# Substitutions in a nanobody against an Azospirillum antitoxin

The target is the antitoxin Xre/MbcA/ParS-like toxin-binding domain-containing protein from Azospirillum.

Target sequence: MGDEMTPDEFLPPDARARFDRIRATAREVFGDDYKARYFLVRPHPQLESRRPMALLLTEGDEGVRRVQDILRSHRTAAKG

Starting nanobody, numbered sequentially rather than by an antibody scheme: EVQLLESGGGEVQPGGSLRLSCAASGFTFSDAVMSWYRQAPGKQREWVSIITSDGSTSYAESVKGRFTISRDNAKNTLYLQMSSLRAEDTAVYYCARPNILLLVLYGGGGPVYWGQGTLVTVKP

Folding the sequences together gives this model.
Amino acid sequence: MGDEMTPDEFLPPDARARFDRIRATAREVFGDDYKARYFLVRPHPQLESRRPMALLLTEGDEGVRRVQDILRSHRTAAKG
Amino acid sequence: EVQLLESGGGEVQPGGSLRLSCAASGFTFSDAVMSWYRQAPGKQREWVSIITSDGSTSYAESVKGRFTISRDNAKNTLYLQMSSLRAEDTAVYYCARPNILLLVLYGGGGPVYWGQGTLVTVKP
Repeated sequence: MGDEMTPDEFLPPDARARFDRIRATAREVFGDDYKARYFLVRPHPQLESRRPMALLLTEGDEGVRRVQDILRSHRTAAKG
Repeated sequence: EVQLLESGGGEVQPGGSLRLSCAASGFTFSDAVMSWYRQAPGKQREWVSIITSDGSTSYAESVKGRFTISRDNAKNTLYLQMSSLRAEDTAVYYCARPNILLLVLYGGGGPVYWGQGTLVTVKP
């Protein structure tokens, strides 16, 4: 097995904080941990078929903003 | 068993180029997020570059514009093309597979698989 290390040692700067924020928001929006995880790992049409997790890893704060915008639109639709 | 084997390190003059390779086995390489790290003598390991399964990339500021990460999923191989090398790039370079699913699912770290490293020395 490999050595255990914190995500900050293996990821772009602040990537863990970005994941923590978005995971919490997705869980609130979907009300379901499975749906929140599915959202993060699957390609999304509004992201040119990229995965939300890919943006969080490679686009910094802009990635967070784009993913949050999608979650906001889902929150409005889900409550409607 | 997960195995990662780096190669391609060596001595090079400033401004030179090297291409590092990482042969991977024991997991579905095409689904994995892959990373390069380095550790200079007496310093902590630092992240160098990451490539996602969908091909998106990101780089540490210190190497942006000089290094290119890539993957060949048919050969289960990760690459780092290094150019315009500088003395501060001297380090042992490690190929790694971070456990991104644990981060996504649970917010925690988990086992990271990495190789033995390959030494890059940029002469003064």

Every structure and every effect on binding described here comes from computation, not from experiment.

## Round 1: Y113H

What happens when histidine replaces Y113 in the binder's CDR3? Predicted binding stays about the same, so the starting design remains the incumbent, the best design so far.

Tyrosine rests against target G2, whereas histidine finds no steady partner. Binder V112 also loses its backbone hydrogen bond with target D3, while binder Y37 gains contact with target M5. The contact at the target's N-terminal tip seems to count for little.

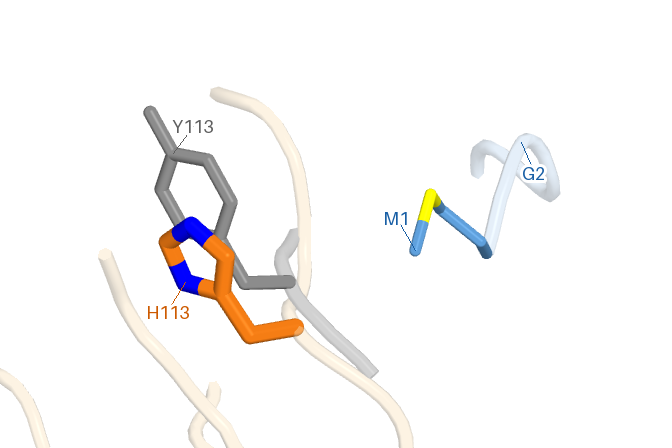
Y113H beside target M1 and G2, with the old side chain gray, the new one orange and target residues blue. Here and below, any dashes link polar atoms that lie close in one sampled model; some don't hold up in repeat predictions, and the text doesn't count them.

## Round 2: L103W

How does the design fare with tryptophan in place of CDR3 leucine 103? It is a far better predicted binder and becomes the incumbent.

Leucine touches target P7, L11 and F19. Tryptophan keeps all three and adds F10, although a backbone hydrogen bond to target R23 disappears. The broad indole ring probably covers this hydrophobic patch more fully, outweighing the lost bond.

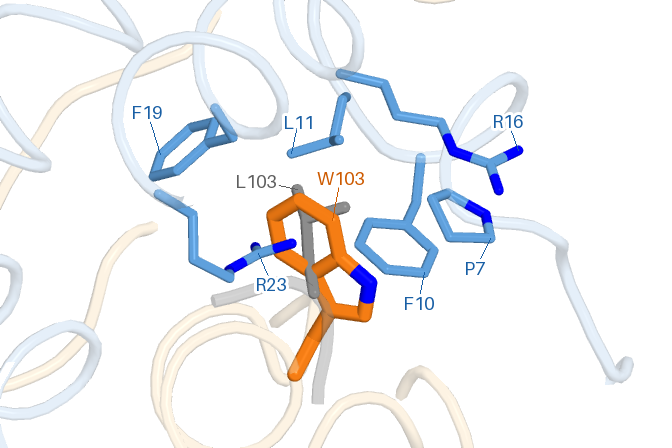
L103W among target P7, F10, L11, R16, F19 and R23.

## Round 3: S56T/P98L

What comes of pairing S56T in CDR2 with P98L in CDR3? The pair makes a poorer predicted binder and is dropped.

Threonine preserves serine's hydrogen bond to target R50 and its contact with T58, and leucine meets target F10 as proline does. Only the contact between binder I100 and target L11 is lost, so the contacts explain little. Removing proline may loosen the loop, but either substitution could be responsible.

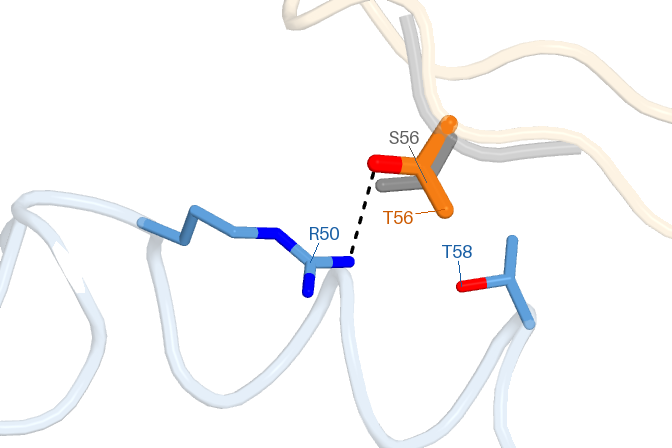
S56T beside target R50 and T58.

## Round 4: T52W/W103Y

How do tryptophan at binder position 52 and tyrosine at 103 compare with the incumbent's residues? They give a far poorer predicted binder, and neither is kept.

In the incumbent, T52 lies against target A54 and L57, and W103 covers the patch around target F10. The variant cannot be placed reliably on the target, so its contacts are unknown. Crowding at 52 and thinner coverage at 103 are both plausible.

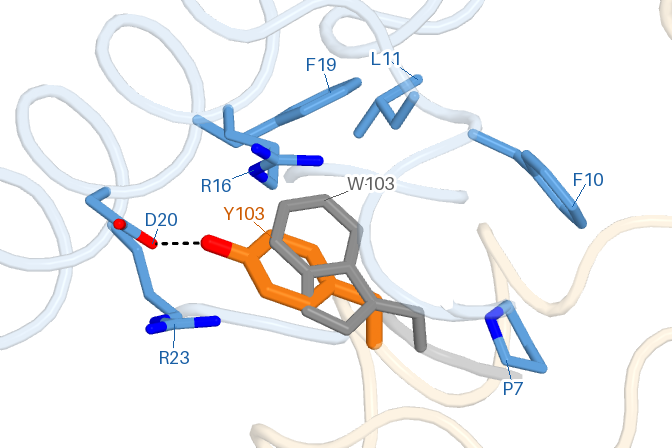
W103Y with nearby target residues, including P7, F10, L11 and F19.

## Round 5: S56Y

What does an aromatic ring do at binder position 56? S56Y is a poorer predicted binder, and serine stays.

Tyrosine still touches target T58 but gives up the hydrogen bond to R50. Both side chains carry a hydroxyl, but tyrosine holds it much farther from the backbone, presumably out of position for this arginine.

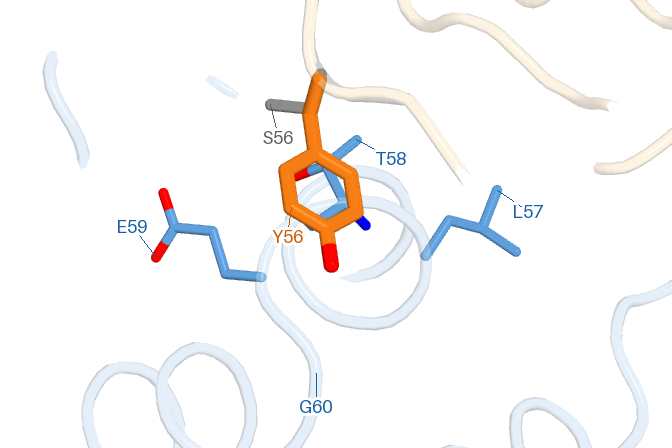
S56Y near target L57, T58, E59 and G60, with the old binder laid onto the new pose.

## Round 6: V33M/D54E

What if the side chains at 33 in CDR1 and 54 in CDR2 both lengthen? The result is a poorer predicted binder, so the incumbent stands.

Methionine keeps valine's contact with target L57 and adds M53. Glutamate, however, loses aspartate's salt bridge with target R50, and binder S56 loses its hydrogen bond to the same arginine. These losses may outweigh the added packing: conserving a charge need not conserve a salt bridge.

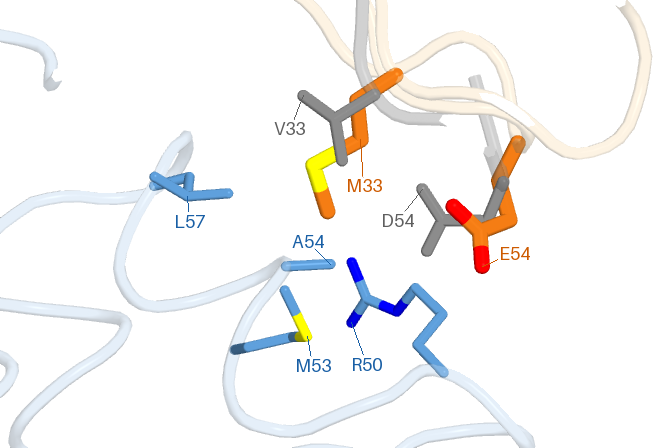
V33M/D54E with target R50, M53, A54 and L57.

## Round 7: T52V/G110A

What follows from two small changes, T52V in CDR2 and G110A in CDR3? Together they yield a better predicted binder, and both carry forward alongside W103.

Valine meets target A54 and L57 as threonine does, with a methyl replacing the hydroxyl beside these nonpolar residues. Glycine 110 has no steady contact, but alanine touches target F10 and uses its backbone to hydrogen-bond with E4 and the backbone of M5. Alanine may steady the loop in a shape suited to those bonds, though neither substitution is tested alone.

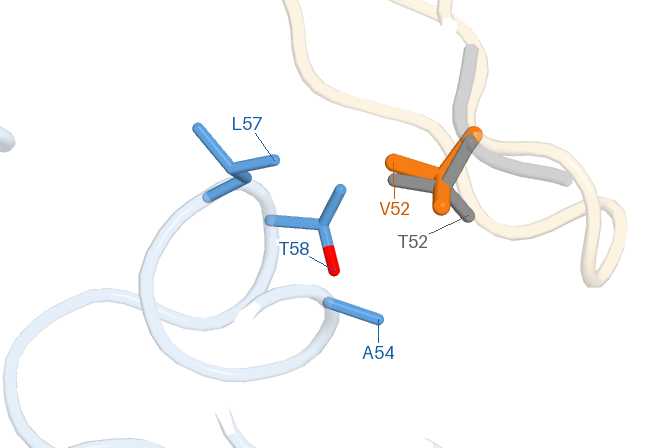
T52V beside target A54, L57 and T58.

## Round 8: S56I

How does binder position 56 respond to a branched hydrocarbon? With isoleucine the design is a far poorer predicted binder, and it is set aside.

The incumbent's serine now hydrogen-bonds to both target R50 and T58. Isoleucine touches T58 but can make neither bond, and binder Y37 also loses its bond to the backbone of target F10. A small polar side chain appears to suit this site.

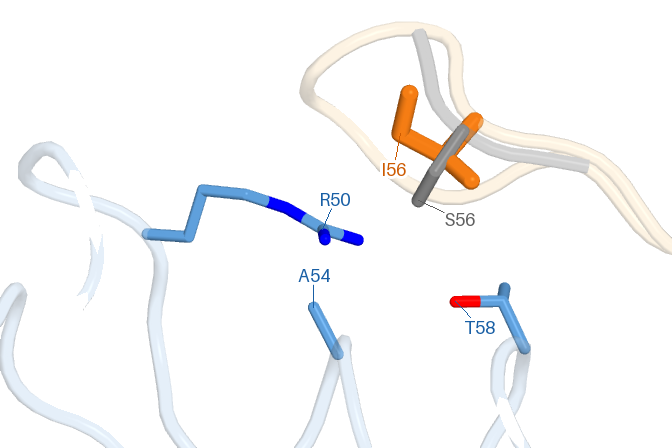
S56I with target R50, A54 and T58.

## Round 9: W103E/V112S

What is the effect of making two CDR3 residues polar? W103E/V112S is a far poorer predicted binder and goes no further.

Of tryptophan's four target partners, glutamate retains only P7. Serine keeps valine's contact with target F10 but not M5. The binder shifts, and its A110 backbone bonds vanish. Putting a charge against a hydrophobic patch is probably costly, although V112S may share the blame.

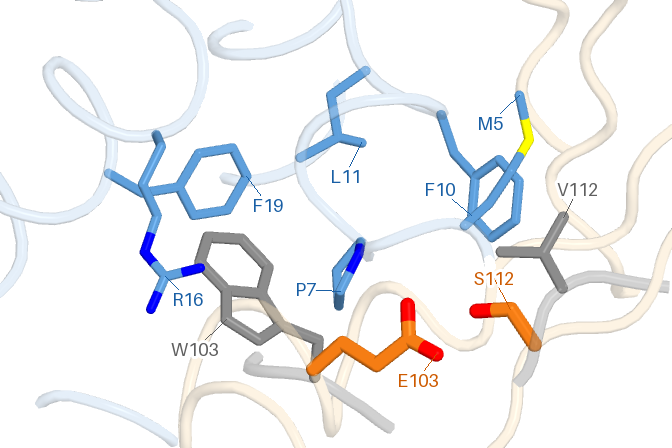
W103E/V112S among target M5, P7, F10, L11, R16 and F19.

## Round 10: D54N/V104M

Where do asparagine at binder position 54 and methionine at 104 leave the design? It becomes a far poorer predicted binder, so both are discarded.

Neutral asparagine loses the salt bridge and only grazes target R50, while binder S56 loses both hydrogen bonds. Methionine keeps valine's contacts with target F19, L40 and V41, but loses M53 and the backbone bond to R37. Either set of losses could account for the decline.

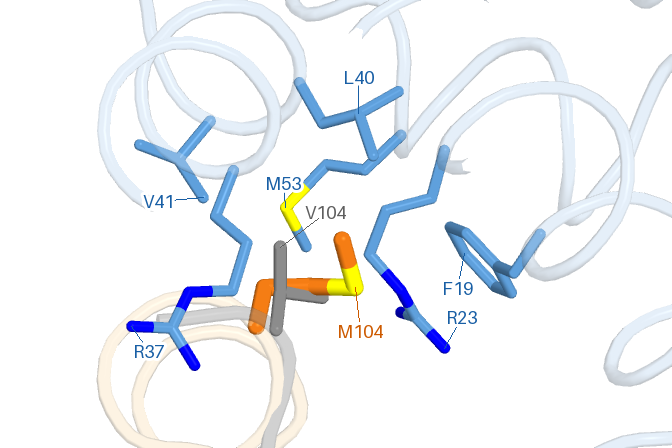
V104M among target F19, R23, R37, L40, V41 and M53.

## Round 11: T57Q

Does glutamine at CDR2 position 57 change the prediction? The variant is about as good a predicted binder as the incumbent, which keeps its place.

Both threonine and glutamine merely brush target T58, suggesting that this side chain contributes little to the interface.

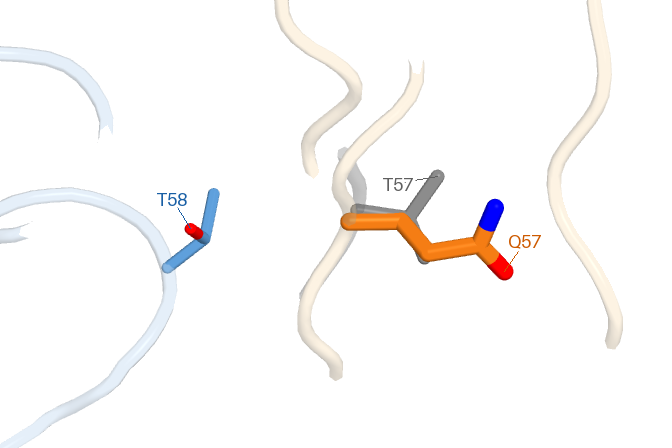
T57Q beside target T58.

## Round 12: I50Y

What happens when tyrosine takes over from I50 in CDR2? A far poorer predicted binder results, and isoleucine is retained.

Tyrosine keeps the contact with target P12, reaches L57 and hydrogen-bonds to its backbone. Yet binder W47, D54 and S58 lose their packing against target P13, R50 and T58, respectively. The larger ring may push its neighbours off the target, costing more than the new bond returns.

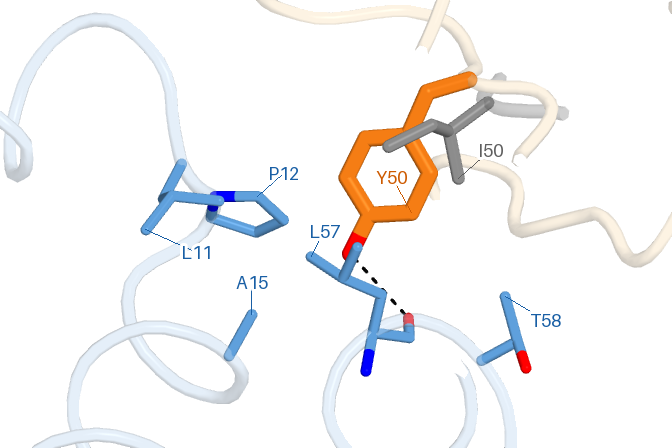
I50Y with target L11, P12, A15, L57 and T58.

## Round 13: I100L/W103I

How do two hydrophobic exchanges in CDR3, I100L and W103I, play out? The design is a far poorer predicted binder, leaving the incumbent unchanged.

Leucine 100 keeps target F10, M53 and L57 but loses L11. Isoleucine 103 reaches only target P7 and F10, giving up L11 and F19, and binder A110 loses its backbone bonds. Taken with round 2, this suggests that size matters at 103 as well as hydrophobicity, though I100L may contribute.

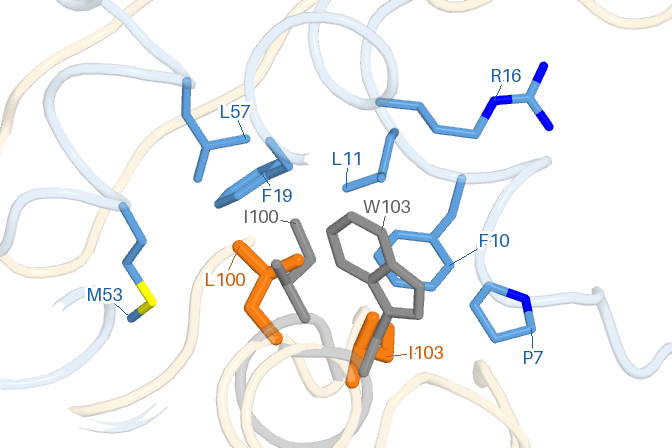
I100L/W103I among target P7, F10, L11, R16, F19, M53 and L57.

## Round 14: L101E/V104I

What about a charge at CDR3 position 101, together with isoleucine at 104? This combination is a better predicted binder and takes over as the incumbent.

Leucine 101 touches target V41, whereas glutamate forms a salt bridge with R51 and lies against M53. Isoleucine 104 preserves all of valine's contacts, including the backbone bond to target R37. The new charge pair is a likely contributor, but isoleucine's extra carbon may also improve the fit.

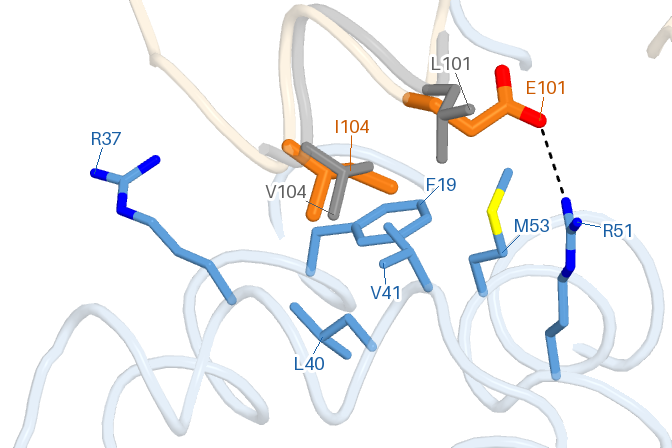
L101E/V104I with target F19, R37, L40, V41, R51 and M53.

## Round 15: G109Y

What does a large side chain do in place of CDR3 glycine 109? G109Y is neither a clearly better nor a clearly poorer predicted binder, and it is not adopted.

Glycine hardly meets target E4, M5 and T6, while tyrosine lies against all three. Binder A110, however, loses its hydrogen bond to target E4, so gain and loss may cancel.

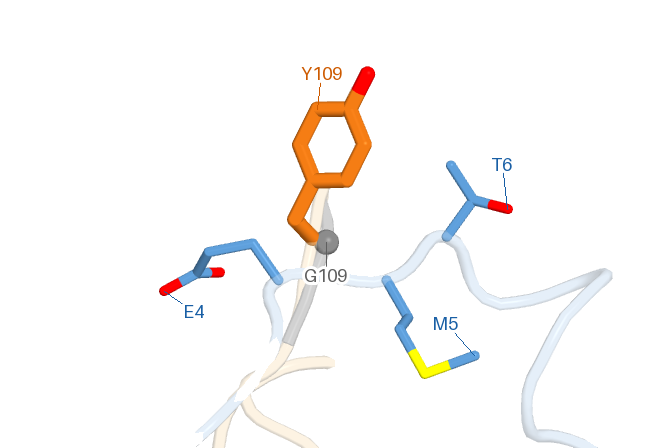
G109Y beside target E4, M5 and T6.

## Round 16: S58M/E101H

How does the binder fare with methionine at 58 and histidine at 101? It is a poorer predicted binder than the incumbent, which remains.

Methionine touches target T58, as serine does. Histidine keeps the contact with target M53 but loses the salt bridge with R51. That supports a role for the acid at 101, although S58M is not tested separately.

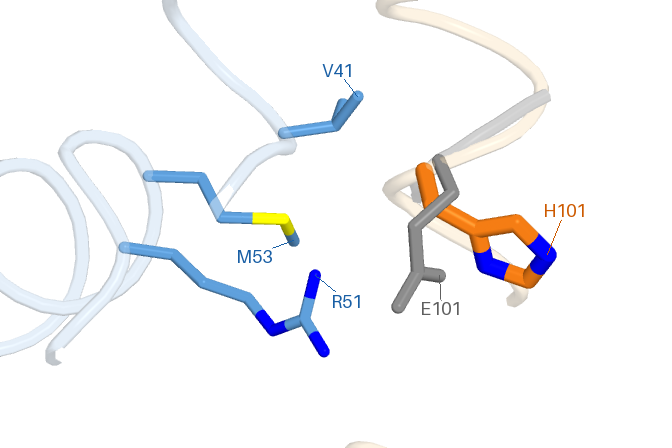
E101H with target V41, R51 and M53.

## The final design and what the predictions favor

The best design overall comes from round 14. It carries T52V/L101E/W103/V104I/G110A, with W103 arising from L103W, and is a far better predicted binder than the starting nanobody, with a confidently modelled interface.

Final sequence: EVQLLESGGGEVQPGGSLRLSCAASGFTFSDAVMSWYRQAPGKQREWVSIIVSDGSTSYAESVKGRFTISRDNAKNTLYLQMSSLRAEDTAVYYCARPNIELWILYGGGAPVYWGQGTLVTVKP

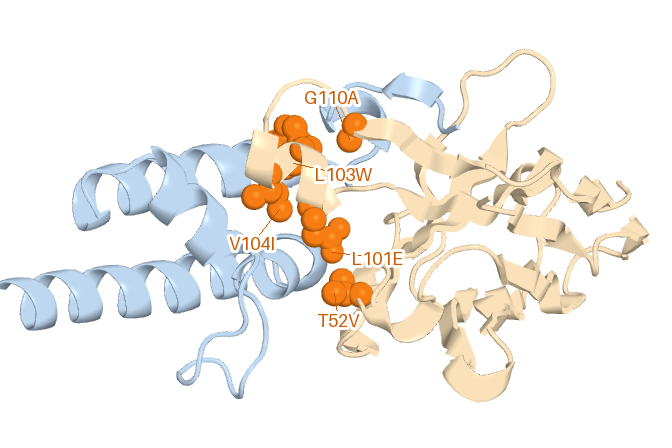
The final complex, with the target pale blue, the binder pale orange and side chains that differ from the start as orange spheres.

The predictions favor broad hydrophobic coverage by CDR3. Binder W103, the only substitution that helps when tested alone, spans target P7, F10, L11 and F19. Binder I100 and I104 extend that coverage to target L40, V41, M53 and L57, while I50 and V52 supply compact nonpolar side chains against target P12, A54 and L57.

Around this core, they favor acids at binder positions 54 and 101, aspartate facing target R50 and glutamate facing R51. They also favor serine at 56, hydrogen-bonded to target R50 and T58, and backbone pairing of binder A110 and V112 with target M5 and D3.

The predictions argue against larger side chains at 56 and tyrosine at 50. On the less direct evidence of paired substitutions, they also discourage replacing W103, adding bulk at 52 or giving up either salt bridge.